The target is a lactate/malate dehydrogenase N-terminal domain-containing protein from rosids.

Target sequence: MCSQEEETKSWKKLINIAVSGAAGMISNHLLFKLAAGEVFGPDQPIALKLLGSERSFQALEGVAMELEDSLFPLLREVSIGIDPYDVFQDVEWALLIGAKP

Starting nanobody, numbered sequentially like the target: QVQLQESGGGLVQAGGSLRLSCAASERLSSFLLMGWFRQAPGREREFLAQISLRGDRTYYAESVKDRTTISRDNAKNTVYLEMNNLNADDTGIYFCAANRIWTVRPNEEFDYWGQGTQVTVSS

Computed backbone of the complex, before any changes:
């Protein structure tokens, strides 16, 4: 068997997705949906770029490690930054999660 | 603009220890990830260790983890590498590196690099 089996194993080109407000409880739920392919599709590899703060960094680090430990095949990279310029540079999507009362 | 300067290299006897320092030109708290690498003559650059912003998460290359410690002192704007039980294979140029971005997996690409400091282990 040769190249004819490729279509079931083909991945789309990686996209970078920045997420602000990523340390919040609602954001956690969204991050796992993204990693599972429930937002961009089951053949769309993603890289998550999480925006936090010095205060939220430790919580975000924990979430990032949980995502990695879940072994989502679509999730190719998780990173954290605290400067918006570093996080939102050269991304295909930006998800801006606001604070809720 | 970012400058990283390693120091503490030199000639060390086999079986001895070294402690390298890396001073940053801006606040160390600007870097979510700091690391140390080395390069022996004729070989590719080798990852040794990395440390997170608060110093509470470290990761070490398997080859050196039993004799190596990375630490950072954000107040002194300095990151350190201590390595014990040196042998000839530890000879090389040691580099400090930094990122403003933290990643889950050991980072293979750092944005900021020092000039390096030579360590030579003699028998």
């Amino acid at each position: 068997m040769c190249s004819q089996e490729e279509e079931t194993k083909s991945w789309k080109k990686l996209i970078n997705i920045a997420v602000s407000g990523a340390a919040g409880m609602i954001s956690n739920h969204l991050l796992f949906k993204l990693a599972a392919g429930e937002v961009f599709g089951p053949d769309q590899p993603i890289a998550l770029k999480l925006l936090g703060s010095e205060r939220s960094f430790q919580a975000l680090e924990g979430v990032a490690m949980e995502l990695e430990d879940s072994l989502f095949p679509l999730l190719r990279e998780v990173s954290i930054g605290i400067d918006p310029y570093d996080v939102f540079q050269d991304v295909e999507w930006a998800l801006l999660i606001g604070a809720k009362p | 603009q970012v400058q990283l300067q390693e120091s503490g290299g030199g000639l060390v006897q086999a079986g001895g220890s070294l402690r390298l320092s890396c001073a940053a030109s801006e606040r160390l708290s600007s870097f979510l990830l700091m690391g140390w690498f080395r390069q022996a003559p004729g070989r590719e650059r080798e990852f040794l260790a990395q440390i997170s912003l608060r110093g509470d998460r470290t990761y070490y290359a398997e080859s050196v983890k039993d004799r190596t410690t990375i630490s950072r002192d954000n107040a002194k704007n300095t990151v350190y590498l201590e390595m014990n039980n040196l042998n000839a294979d530890d000879t090389g140029i040691y580099f400090c590196a930094a990122n403003r971005i933290w990643t889950v997996r050991p980072n293979e690409e750092f944005d900021y690099w020092g000039q390096g400091t030579q360590v030579t282990v003699s028998s």

All structures and effects on binding described here are a model's predictions, and none has been measured in an experiment.

Trial 1 makes the mutation S52N in the nanobody's CDR2, and predicted binding is improved. The serine only grazes the target's F57 and E61, whereas asparagine rests against the F57 ring and hydrogen-bonds to E61. Its slightly longer side chain probably brings a donor within reach of the carboxylate. The nanobody's R54 also gains contact with target Q58, and its I101 with target S79. This design becomes the template, the best so far, on which further mutations are made and judged.

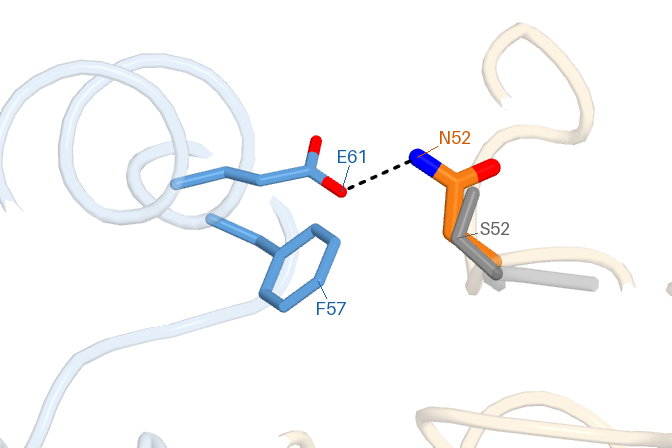
S52N beside target F57 and E61, with the old side chain in gray, the new one in orange and target residues in blue. Throughout, dashed lines are the polar contacts of just the one model drawn; the text counts only contacts that most of the models share.

Trial 2 combines L53Y and R54N in CDR2, and the design is less likely to bind, by the model. Tyrosine keeps the leucine's contacts with target E54 and F57 and adds a hydrogen bond to E54, but the nanobody's S29 loses its own bond to that glutamate. Asparagine gives up the arginine's hydrogen bond to target Q58, while the nanobody's V104 gains contact with target M65. This trial alone cannot show which mutation is responsible, and the template stands.

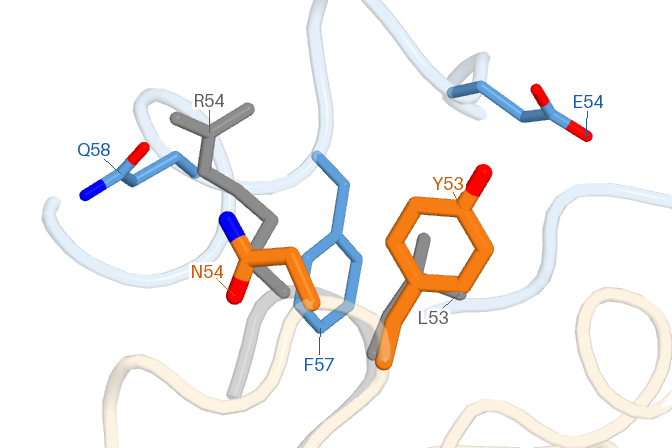
L53Y and R54N with target E54, F57 and Q58.

In trial 3, L53R and R57M, both in CDR2, are together predicted to be damaging. The new arginine forms a salt bridge with target E54 but abandons the leucine's contact with F57. Methionine still lies against target E61 and M65, yet cannot keep the salt bridge to E61. The nanobody's R54 takes over that bridge and releases its hydrogen bond to target Q58. Its S29 also loses the bond to target E54, and its L32 the contact with target I80. The new charge pairs apparently do not repay these losses, and neither mutation is kept.

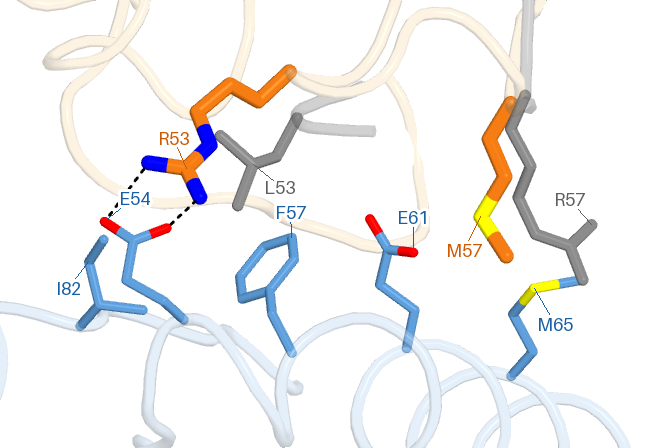
L53R and R57M with target E54, F57, E61, M65 and I82.

Trial 4 tests D56R in CDR2, and predicted binding is greatly reduced. The aspartate sits near the like-charged target E61, so reversing its charge might seem helpful. However, the model can no longer place the nanobody reliably, leaving no new contacts to interpret. Perhaps the aspartate supports the loop's shape, or another arginine is unwelcome beside the nanobody's R54 and R57. D56 stays.

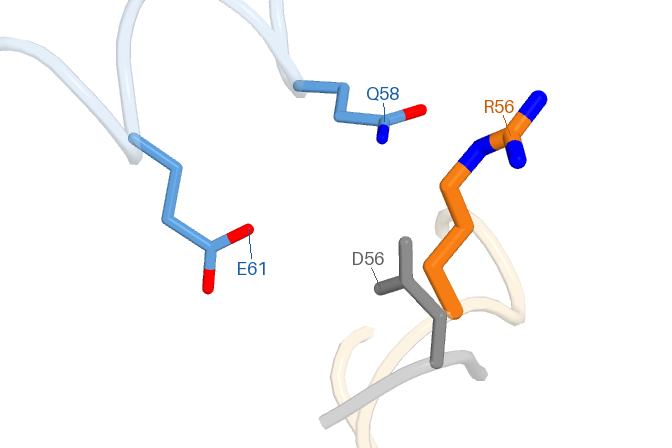
D56R near target Q58 and E61.

Trial 5, N52Y in CDR2, is predicted to be severely damaging. The asparagine touches target F57 and hydrogen-bonds to E61, but with tyrosine no dependable arrangement of the complex emerges. Since both serine and asparagine fit here, the aromatic ring is probably too large for the space. The template keeps N52.

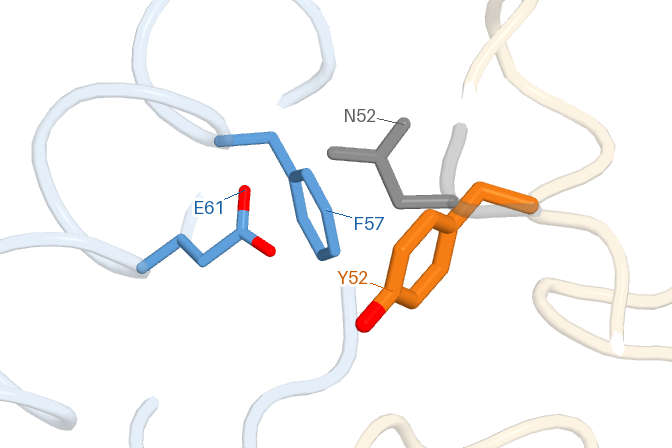
N52Y beside target F57 and E61.

Trial 6 makes R54N alone, and the nanobody is more likely to bind, by the model. The arginine's hydrogen bond to target Q58 disappears, and asparagine merely brushes F57 and Q58. In CDR3, V104 gains contact with target M65, while I101 and T103 lose contact with target S79. These changes do not readily explain the gain, though asparagine may suit the CDR2 turn better. The result does point to L53Y as the liability in trial 2. R54N joins the template.

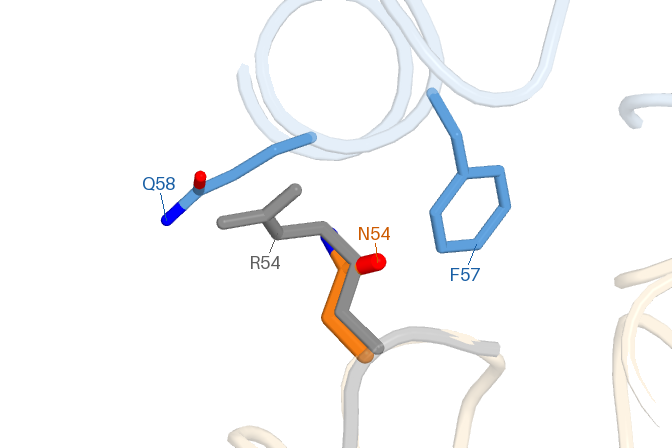
R54N near target F57 and Q58.

With R27Q and S29N in CDR1, trial 7 finds predicted binding reduced. Asparagine preserves the serine's hydrogen bond to target E54, but glutamine loses the arginine's salt bridge to the same residue and finds no lasting partner. The missing charge pair is a plausible cause, although the mutations are not tested separately. Both are discarded.

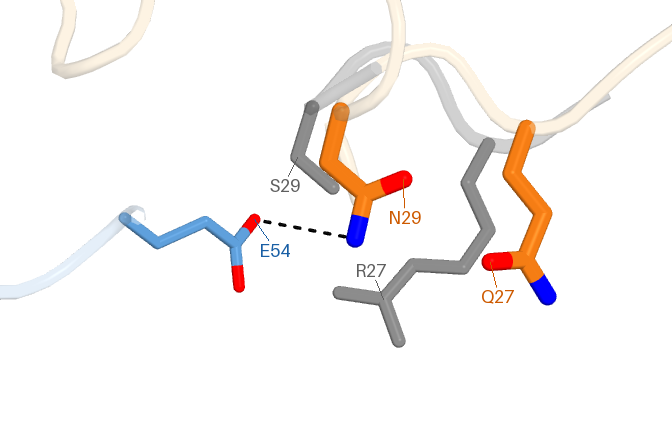
R27Q and S29N around target E54.

Trial 8 introduces P106I in CDR3, which is predicted to be tolerated, with essentially no change in binding. Neither proline nor isoleucine makes sustained contact with the target, and the loop seems not to depend on proline's rigidity. The template remains as it is.

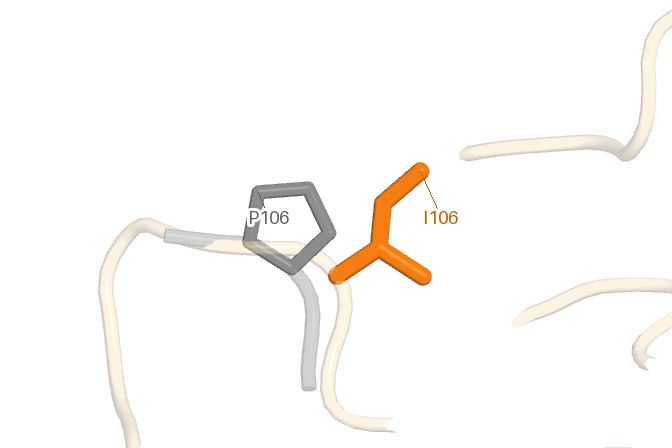
P106I, with no target residue close enough to show.

Trial 9 pairs V104S with E109N in CDR3, a combination predicted to be advantageous. The valine contacts target A64, M65, E68 and V78 and forms a backbone hydrogen bond with V78. Serine trades these for a hydrogen bond to E68, while the neighboring nanobody residue R105 loses its salt bridge to that glutamate. Position 109 has no steady contact before or after. A hydroxyl may suit the area around E68, and removing a negative charge may help against an acidic surface, but neither mutation can be credited alone. Both enter the template.

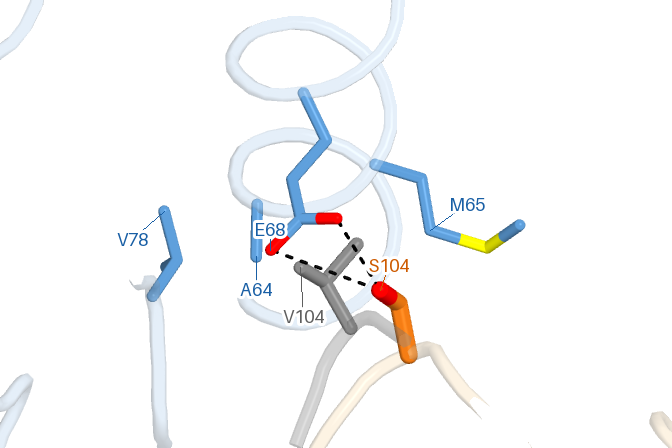
V104S with target A64, M65, E68 and V78.

Trial 10 brings R57K in CDR2 together with R100P in CDR3, and predicted binding falls. Lysine maintains contact with target E61 and M65 but, despite its charge, does not reproduce the salt bridge to E61. Proline replaces the arginine's contact with target D86 with only glancing approaches to I80, G81 and D86, and it may also constrain the backbone. Either change could be costly, and the template retains both arginines.

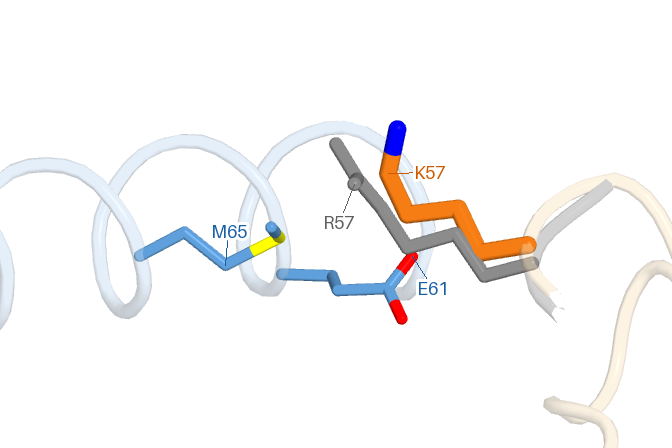
R57K beside target E61 and M65.

After S30A in CDR1, trial 11 leaves predicted binding unchanged. Neither side chain engages the target consistently, so the serine hydroxyl appears dispensable. The mutation is not carried forward.

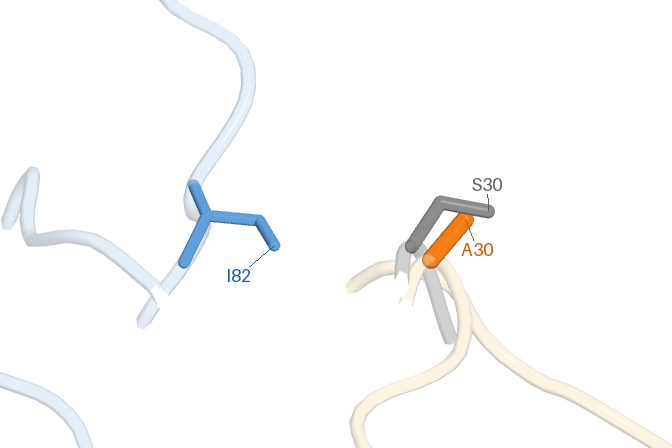
S30A near target I82.

Trial 12 changes CDR3 with I101V and T103L, making the design less likely to bind, by the model. Isoleucine lies against target I80 and D86, which the shorter valine scarcely reaches. Leucine makes fuller contact than threonine with target E77 and S79, while the nanobody's R57 loses contact with target M65. Looser packing at 101 or a greasy side chain against polar strand residues could account for the decline. The pair is dropped.

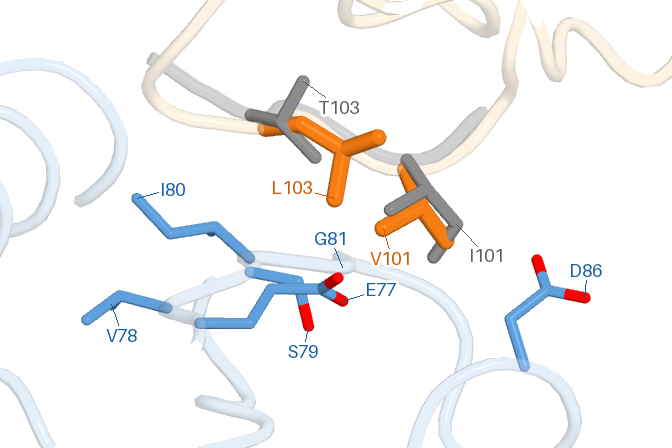
I101V and T103L with target E77, V78, S79, I80, G81 and D86.

In trial 13, L32Q in CDR1 sharply reduces predicted binding. Leucine sits in a nonpolar patch formed by target F57, I80, G81 and I82, and glutamine keeps only F57 and I82. The disturbance spreads: the nanobody's N52 and L53 both lose target F57, and its S29 loses the hydrogen bond to target E54. Although R105 in CDR3 regains its salt bridge to target E68, a polar amide in this patch probably undermines the center of the interface. L32 is retained.

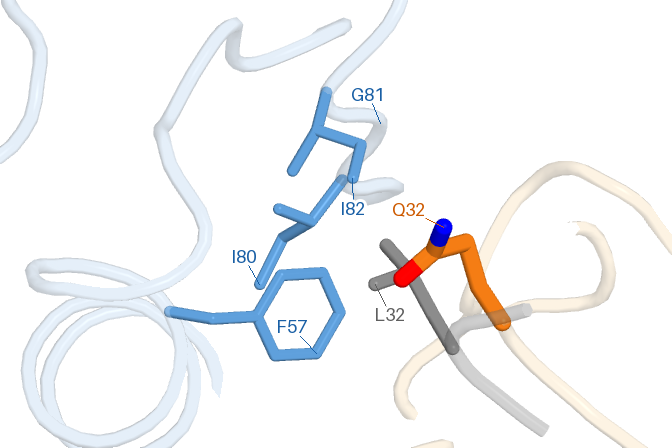
L32Q with target F57, I80, G81 and I82.

Trial 14, I101Y in CDR3, is predicted to be strongly damaging. Tyrosine contacts target G81, D86 and V87 and hydrogen-bonds to the D86 backbone, but it loses the isoleucine's contact with I80. The rigid ring may be unable to settle against that hydrophobic strand residue, and the added bond evidently does not compensate. The template keeps isoleucine.

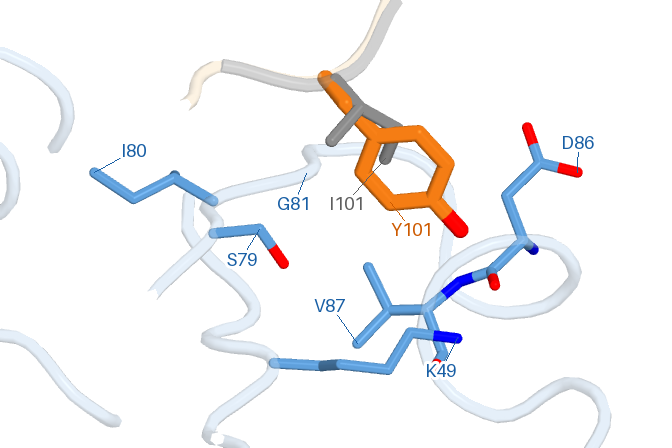
I101Y with target K49, S79, I80, G81, D86 and V87.

Trial 15 combines P106I and N107G in CDR3, and predicted binding is improved. Neither position holds a steady target contact before or after, but the nanobody's T103 regains contact with target S79. The effect is probably indirect, through the shape or freedom of the loop. P106I alone was neutral on an earlier template, which hints at a role for the glycine, alone or in combination, without establishing it. Both mutations are adopted.

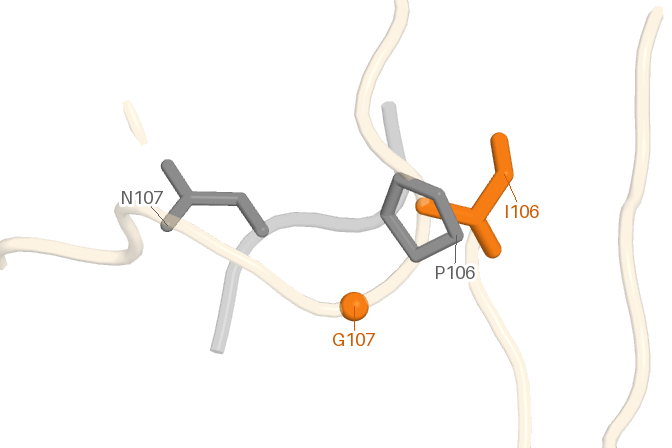
P106I and N107G, with no target residue close enough to show.

Trial 16 tests I101M in CDR3, and the model finds it tolerated, with binding about the same. Methionine preserves the contacts with target I80 and D86 and extends to S79, G81 and V87, while the nanobody's T103 loses S79. Unlike tyrosine, this flexible side chain stays against I80, which may explain why it is accepted. The wider reach brings no predicted gain, so the template is unchanged.

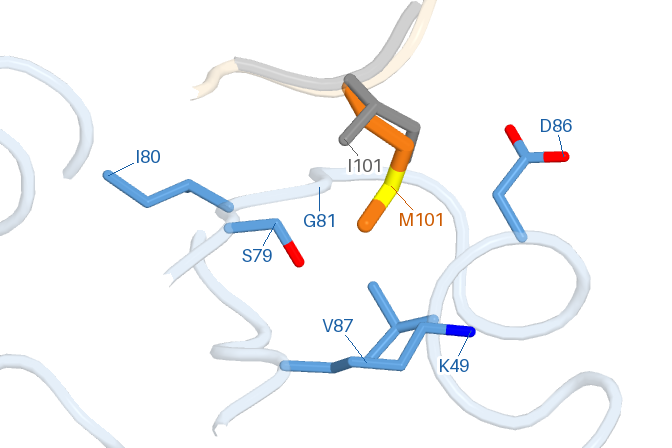
I101M with target K49, S79, I80, G81, D86 and V87.

The best design overall is the template from trial 15, carrying S52N, R54N, V104S, P106I, N107G and E109N. It is far more likely to bind than the starting nanobody, by the model, and its interface is predicted with confidence.

Final sequence: QVQLQESGGGLVQAGGSLRLSCAASERLSSFLLMGWFRQAPGREREFLAQINLNGDRTYYAESVKDRTTISRDNAKNTVYLEMNNLNADDTGIYFCAANRIWTSRIGENFDYWGQGTQVTVSS

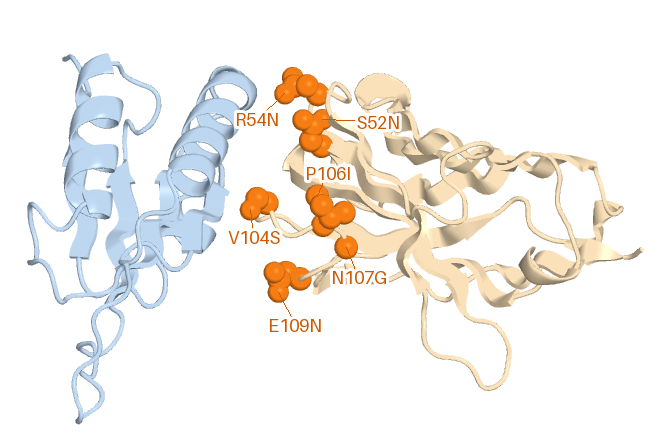
The whole final complex, with the target in pale blue, the nanobody in pale orange and side chains that differ from the start as orange spheres.

Against this target, the predictions favor a hydrophobic center surrounded by partners for acidic residues. Nanobody L32 and L53 supply aliphatic side chains against target F57, and position 101 suits isoleucine or methionine against target I80. Nanobody W102, never varied, spans target F57, E61, A64, M65 and I80, hydrogen-bonding to E61 and to the I80 backbone. Around this center, the favored design meets target E54 with R27 and S29, E61 with a compact N52 and with R57, E68 with S104, and E77 with R105. It also keeps D56, which hydrogen-bonds to target Q58, and has asparagine at 54 and the isoleucine-glycine pair at 106 and 107.

The predictions argue against a polar residue at nanobody position 32, tyrosine at 52, 53 or 101, and arginine at 56. Combinations that remove the arginine at 27 or 57 also fare worse. An extra hydrogen bond or salt bridge is most promising when it leaves the existing packing and polar partnerships intact.